The target was a PepSY domain-containing protein from Nitrospira, possibly a single domain of it, with this sequence: MGLTFRRRGGRVLAALLALAWEVGPPPLWANPAQDRLAAMSEVERSEALAVFVESGGHSCRTVARTFFQGEDAKGNVFWDVECTGGESYVVVIKNDVPGSTRVMTCRRLRAVAGAGCFKKLE

The binder was a nanobody, which began as: EVQLVESGGGLVQTGGSLRLSCTASGSVSSIYGMGWYRQVPGTQYELVAGINNDGRTEYEDSVKGRFTISRDNAKNTLYLQMNSLKPEDTGMYYCAGLLWFPLRRSWGQGTQVTVSS

Predicted structure:
């Protein structure tokens, strides 16, 4: 019983080996503060975002609503907060190792970037 | 609550070294990540170096190879070793932490670093 061997599969094997080099480790790290905020109930999230607004030097005793604007190309995330009887703010949570944050009024966001709060990022 | 107190700033000549310290007290087990931020007058705060609970570190490009962030968990103290200092490193340096429970930001009072020519 003779063994028949075909040698036309060399390119297919090489192509499969070439795909193996794509297995390199993913370079991106999750934004862990965003993972935490997204998993919260609406009540918990409102309380946390109000605290971020206050740590930024603003007053926010009660939250009327929050809104997830989205994330930019760097993985920074934008949460909007409407403070009852006061201004609305965007809380920016930076995608960096220590979890840096910024807070600005929605009025300032429109003036600087032409973007509105309570709308998804494009 | 977590309180942060910085120390170790001062006046140093170009090429010199300083070691900044930030001692945390209170509910320190809730700290997720900490960093050193600096402000040159008239500018926003910028991250200089950061570290998280996993021990991952991050540096601003202009300080890589010159500055080292580290943590001593037994003393609840964050350090910034600053070597080969340049006049452009002059500024007010702040320690800040992100707390997990409750989720909030805590800042120290700042320490001045001045690098003379």
């Amino acid at each position: 019983m003779g063994l028949t061997f075909r040698r036309r599969g060399g390119r297919v094997l090489a192509a499969l080996l070439a795909l193996a080099w794509e297995v390199g480790p993913p370079p991106l790290w999750a934004n862990p503060a965003q993972d935490r905020l997204a998993a919260m109930s609406e009540v918990e999230r409102s309380e946390a975002l109000a605290v971020f607004v206050e740590s930024g030097g603003h007053s926010c005793r009660t939250v009327a609503r929050t809104f997830f604007q989205g994330e930019d190309a760097k993985g920074n995330v934008f949460w909007d907060v409407e403070c009852t009887g006061g201004e609305s703010y965007v809380v920016v949570i930076k995608n960096d190792v220590p979890g840096s944050t910024r807070v600005m009024t929605c009025r300032r966001l429109r003036a600087v970037a032409g973007a509105g709060c309570f709308k998804k990022l494009e | 609550e977590v309180q942060l107190v910085e120390s170790g700033g001062g006046l140093v000549q170009t090429g010199g070294s300083l070691r900044l310290s930030c001692t945390a007290s209170g509910s320190v087990s809730s700290i997720y990540g900490m960093g050193w931020y600096r402000q040159v007058p008239g500018t926003q705060y910028e991250l200089v170096a950061g570290i998280n609970n996993d021990g991952r570190t991050e540096y601003e490009d202009s300080v890589k190879g010159r500055f080292t962030i580290s943590r001593d968990n037994a003393k609840n103290t964050l350090y910034l070793q600053m070597n080969s200092l340049k006049p452009e490193d002059t500024g007010m340096y702040y320690c800040a932490g992100l707390l997990w429970f409750p989720l909030r930001r805590s800042w120290g009072q700042g320490t001045q670093v001045t690098v003379s020519s």

Residues are numbered sequentially along each chain, not by an antibody scheme. The site on the target comprised helical residues, including Pro32, Arg36, Val51, Phe52 and Ser55, together with a loop running from Asp96 to Ser100 and the strand that follows it. All structures and binding outcomes described here were computed, not measured.

The first mutant, Asn52→Glu + Arg56→Ile, changed two CDR2 residues that lay against target Val97. With these edits, predicted affinity fell sharply, and the starting design remained the running best. No reliable pose emerged. Adding negative charge and removing positive charge near target Asp96 may have been unfavorable, although the edits were not separated.

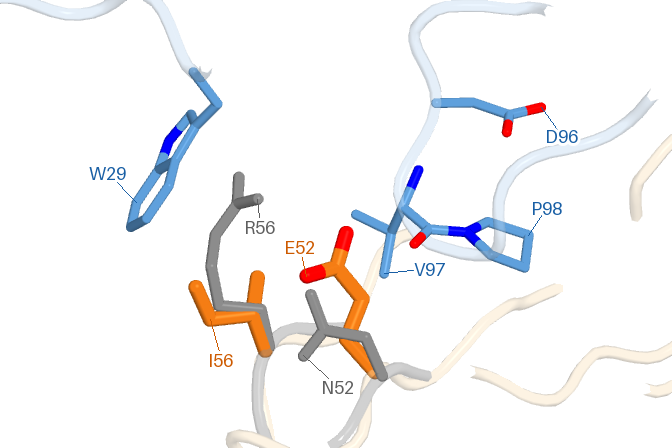
Asn52→Glu + Arg56→Ile is overlaid on the earlier pose, with old side chains in gray, new ones in orange and target Trp29, Asp96, Val97 and Pro98 in blue. The close-ups each come from a single predicted structure, whose polar contacts are dashed; only those that persist from model to model count as bonds in the text.

Arg105→Met replaced a CDR3 residue that touched target Ser100 and hydrogen-bonded to the backbone of target Gly99. The mutant's predicted affinity rose above the running best, and the edit was kept. Met105 rested on target Phe52 and Thr101, its backbone bonded to target Ser55, and binder Gln44 gained a hydrogen bond to the backbone of target Val103. A flexible, uncharged chain probably suited this partly aromatic patch.

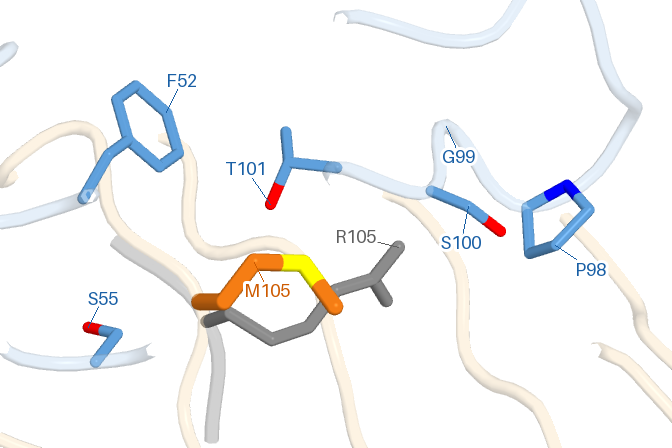
Arg105→Met is shown with target Phe52, Ser55, Gly99, Ser100 and Thr101.

Ile51→Val + Met105→Leu altered that methionine and a CDR2 residue that only grazed target Val97 and Pro98. The mutant was predicted to bind far worse and could not be placed reliably. Branched leucine may have fitted poorly where methionine lay, but this pair alone could not assign the loss.

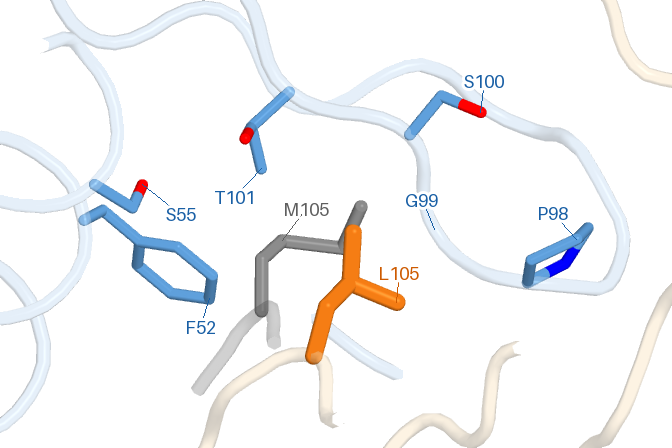
Met105→Leu is shown with target Phe52, Ser55 and Thr101.

Trp100→Leu shrank a CDR3 residue that contacted target Pro32 and Arg36, bonding to the latter through its backbone. Set against the running best, its modelled binding was far inferior. The nanobody adopted a different pose, with Leu100 against target Ala48, Val51 and Phe52, suggesting that the large ring helped to fix the orientation in this sequence.

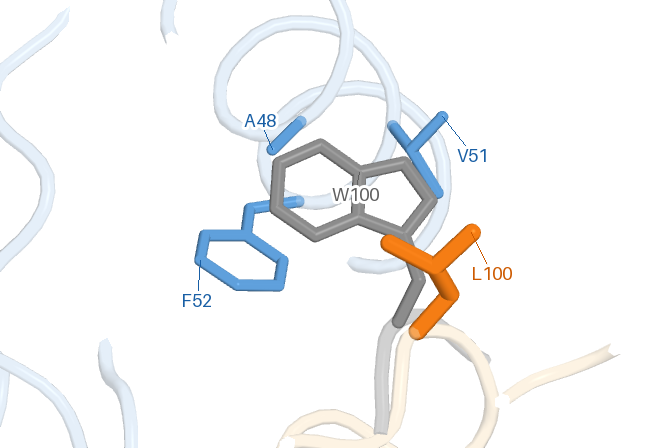
Trp100→Leu is shown with target Ala48, Val51 and Phe52, the old binder overlaid on the new pose.

Gly35→Ala added a methyl group in CDR1, where glycine just reached target Pro98. Through this edit, computed affinity dropped steeply. No dependable pose was found, perhaps because the position had no room for a side chain.

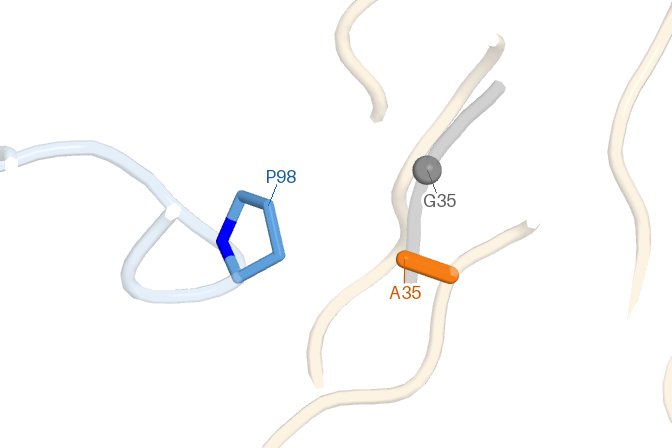
Gly35→Ala is shown beside target Pro98.

Asn52→Tyr + Leu103→Tyr replaced the asparagine on target Val97 and a CDR3 leucine on target Arg36, Leu37 and Phe52. Expected affinity sank far below the running best, and the pose was uncertain. Either bulky ring could have crowded the interface.

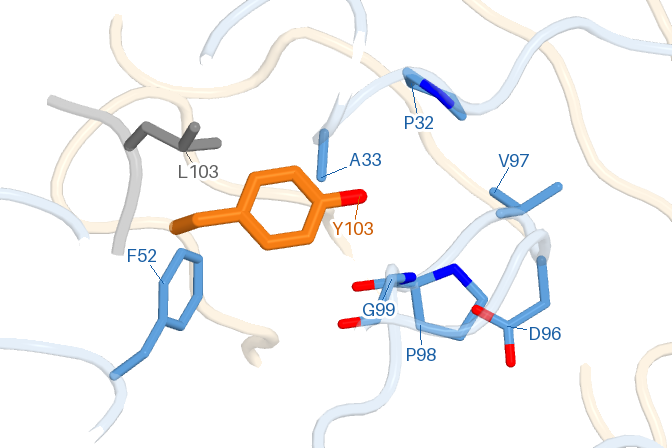
Leu103→Tyr is shown with target Pro32, Ala33, Phe52 and Asp96 to Gly99.

Ile51→Val + Arg104→Lys changed the isoleucine near target Val97 and Pro98 and a CDR3 arginine lying on target Val51. The mutant was predicted to bind better, and both edits joined Met105 in the running best. Each new residue kept its predecessor's contacts, while binder Met105 gained one with target Ser100, so the contacts explained little. The tolerance of Val51 here pointed to Leu105 as the likelier cause of the earlier loss.

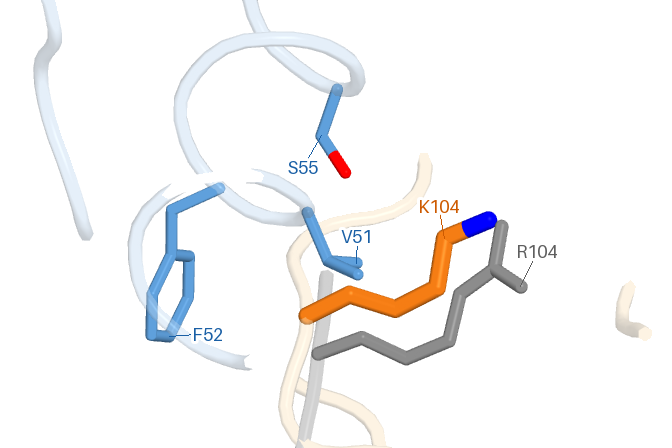
Arg104→Lys is shown with target Val51, Phe52 and Ser55.

Tyr32→Phe + Asn52→His altered a CDR1 tyrosine touching target Pro32 and Pro98, along with the asparagine on target Val97. Compared with the running best, predicted binding was much inferior, with no trustworthy pose. The lost hydroxyl, the larger residue at binder position 52, or both may have been responsible.

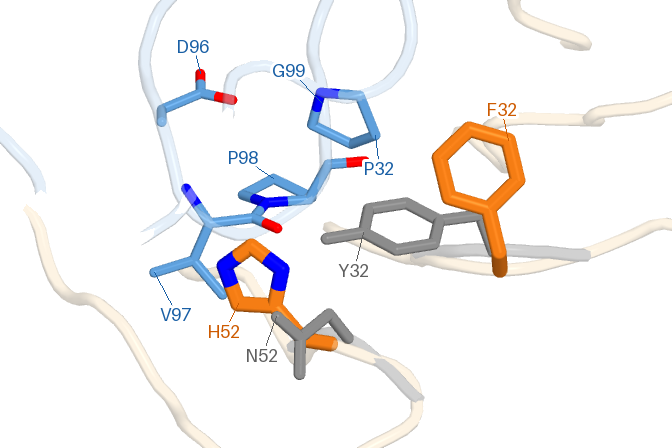
Tyr32→Phe + Asn52→His is overlaid on the earlier pose near target Pro32, Val97 and Pro98.

Lys104→Arg restored arginine at the contact with target Val51. With this reversal, predicted affinity fell. Arg104 touched target Val51 and Ser55, and binder Arg56 gained a hydrogen bond to the backbone of target Leu28, but binder Gln44 lost contact with target Arg102. This isolated a preference for lysine, whose smaller charged tip may have let the nanobody sit more favorably.

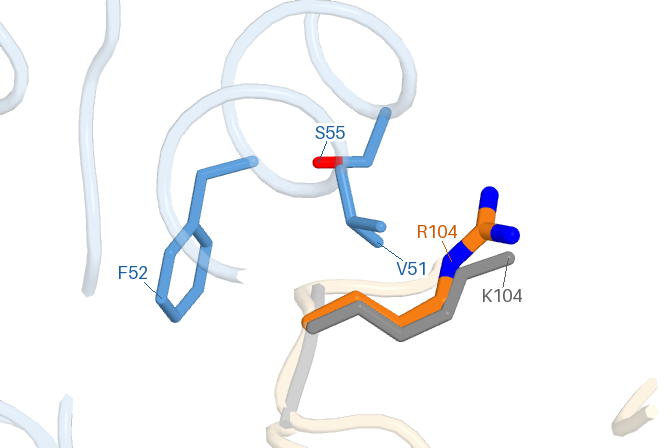
Lys104→Arg is shown with target Val51, Phe52 and Ser55.

Lys104→Gly removed the side chain resting on target Val51. The mutant's computed affinity sank far below the running best. Glycine scarcely reached target Val51 and Phe52, and binder Gln44 again lost target Arg102. Lysine's hydrocarbon stem probably supplied useful packing, and glycine may also have loosened CDR3.

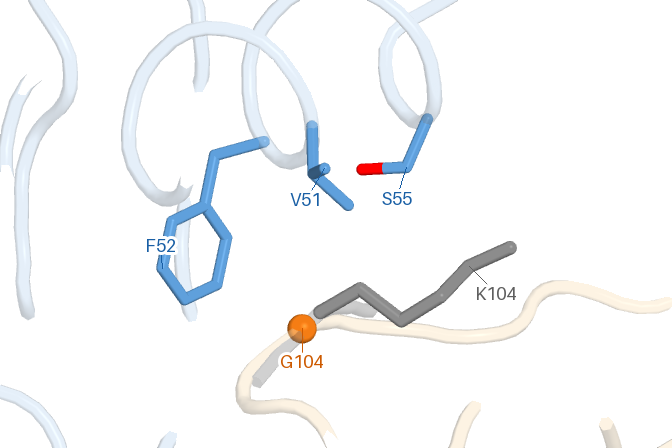
Lys104→Gly is shown with target Val51, Phe52 and Ser55.

Arg56→Ser shortened a residue that now lay against target Trp29 and Val97. The mutant was predicted to bind much worse and had no well-defined pose. Serine presumably lacked the reach to cover these residues, and the charge may have mattered too.

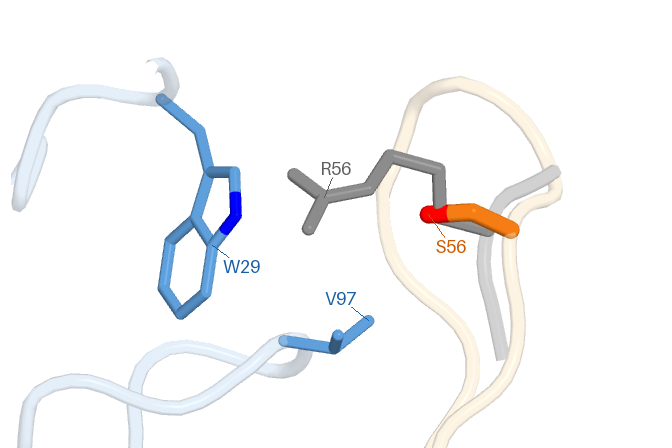
Arg56→Ser is overlaid on the earlier pose near target Trp29 and Val97.

Met105→Phe replaced a residue that touched target Ser100 and Thr101 and bonded through its backbone to target Ser55. Set against the running best, its modelled binding was about the same, and methionine was retained. Phe105 kept those contacts and added target Phe52, while binder Leu98 lost target Gly99, so gain and loss may have cancelled.

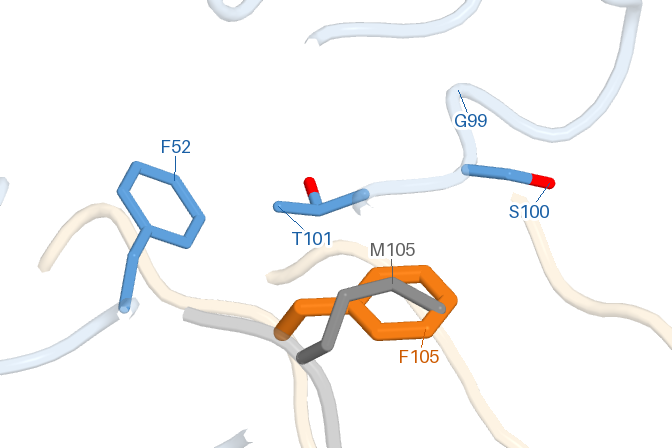
Met105→Phe is shown with target Phe52, Gly99, Ser100 and Thr101.

Glu58→Trp changed a CDR2 residue that touched target Val97, hydrogen-bonded to its backbone and lay against the like-charged target Asp96. Through this edit, predicted affinity fell greatly, leaving no credible pose. Losing the hydrogen bond or adding bulk apparently outweighed any relief of repulsion.

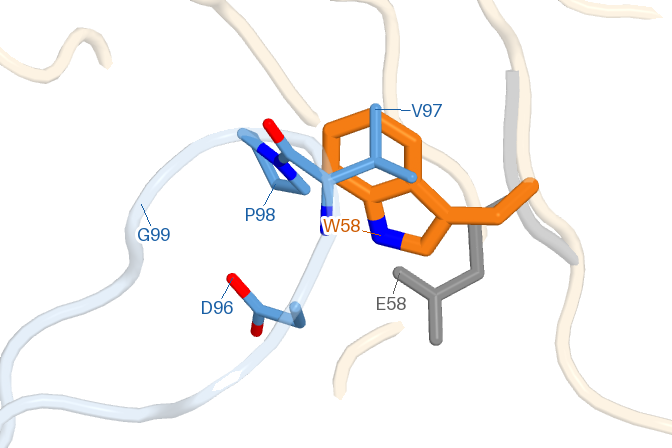
Glu58→Trp is overlaid on the earlier pose near target Asp96 to Gly99.

Tyr32→Leu + Gly50→Asn replaced the ring on target Pro32 and Pro98 and a CDR2 glycine that skimmed target Val97 and Pro98. Expected affinity dropped far below the running best, and the placement was unreliable. Lost packing against the prolines and crowding of the target loop were both plausible causes.

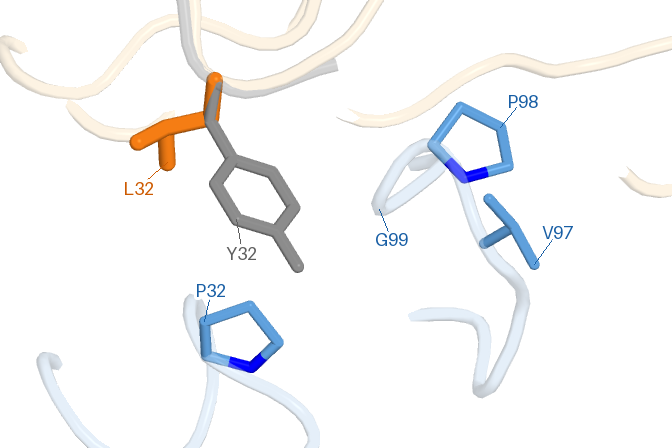
Tyr32→Leu is overlaid on the earlier pose near target Pro32, Val97 and Pro98.

Met105→Glu put a charge where methionine met target Ser55, Ser100 and Thr101. The mutant was predicted to bind worse. Glu105 hydrogen-bonded to both the backbone and the side chain of target Thr101, but the bond to target Ser55 disappeared. The new bonds probably did not repay the cost of drawing a carboxylate out of water.

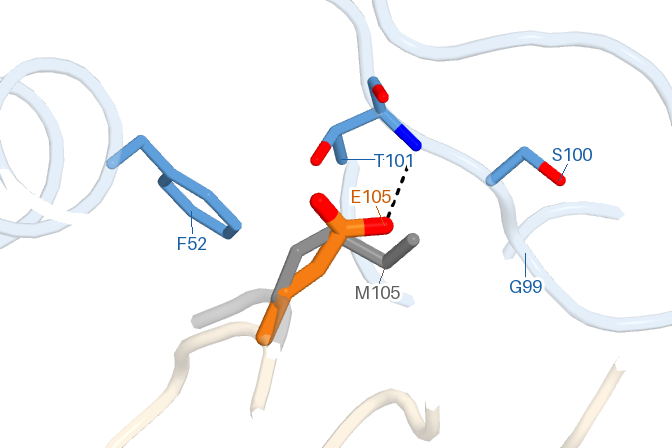
Met105→Glu is shown with target Phe52, Gly99, Ser100 and Thr101.

Gly33→Leu + Lys104→Val altered a CDR1 glycine at the edge of target Pro98 and the lysine on target Val51. Against the running best, computed binding proved far inferior, and no convincing pose appeared. Leucine may have obstructed the target loop, or short, branched valine may have suited CDR3 poorly.

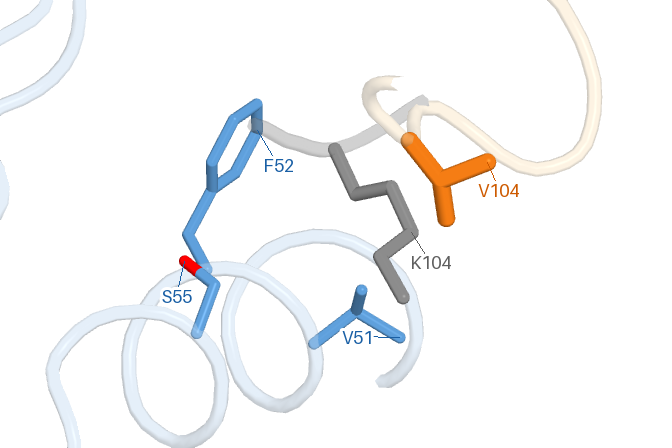
Lys104→Val is shown with target Val51, Phe52 and Ser55.

Trp100→Leu was tried again, now in a binder carrying Val51 and Lys104, where tryptophan still contacted target Pro32 and Arg36. With this edit, predicted affinity rose, and the mutant became the running best. Leu100 kept the contact with target Pro32 and the backbone bond to target Arg36. Binder Leu98 reached target Pro32, binder Phe101 met target Arg36, and binder Asn52 gained a hydrogen bond to the backbone of target Val97. The smaller residue may have let its neighbors settle closer. Its opposite effect earlier implied a dependence on one or both intervening edits, by a route the contacts did not reveal.

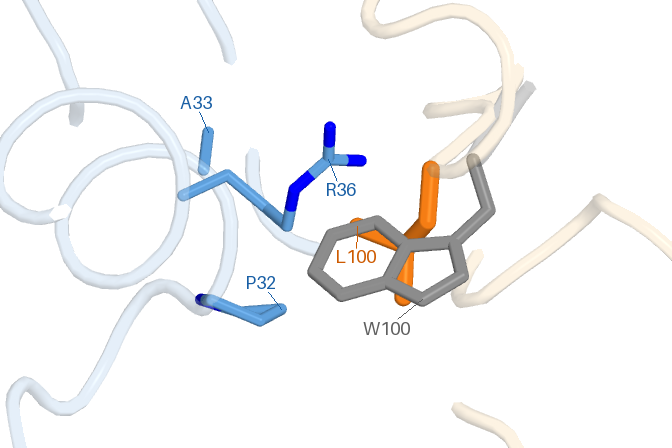
Trp100→Leu is shown with target Pro32, Ala33 and Arg36.

The best design overall carried Ile51→Val + Trp100→Leu + Arg104→Lys + Arg105→Met. It had a confidently modelled interface and was predicted to bind far better than the starting nanobody. Its sequence was: EVQLVESGGGLVQTGGSLRLSCTASGSVSSIYGMGWYRQVPGTQYELVAGVNNDGRTEYEDSVKGRFTISRDNAKNTLYLQMNSLKPEDTGMYYCAGLLLFPLKMSWGQGTQVTVSS

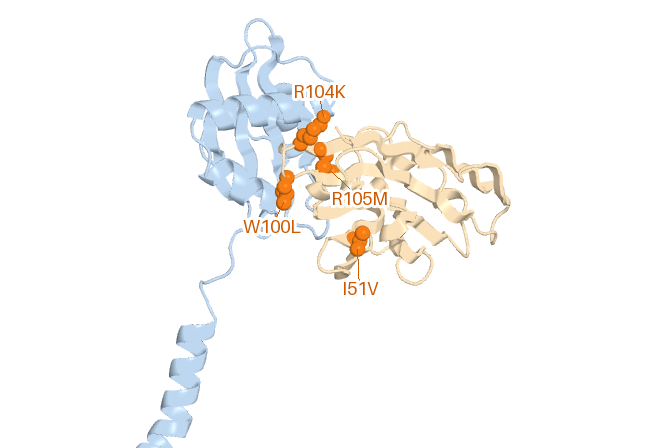
The final complex is shown with the target in pale blue, the binder in pale orange and the side chains that differ from the start as orange spheres.

Taken together, the predictions favored a largely nonpolar CDR3 against the target helices, with binder Leu98, Leu100, Phe101 and Leu103 covering the surface around target Pro32, Arg36 and Phe52. In the binder, position 105 did best with methionine or phenylalanine, less well with arginine or glutamate, and probably poorly with leucine. Position 104 favored lysine over arginine and especially glycine, while leucine at 100 helped only once Val51 and Lys104 were present.

Around the target's Asp96 to Ser100 loop, which binder framework residues Tyr37 and Leu47 also contacted, the predictions favored keeping the binder's long Arg56, hydrogen-bonding Glu58 and tiny Gly35. They also supported keeping its aromatic Tyr32, small polar Asn52, Gly33 and Gly50, although these were changed only in pairs. The changes to avoid were added bulk beside this loop and charge at binder position 105, even where an edit removed a repulsion or supplied new hydrogen bonds.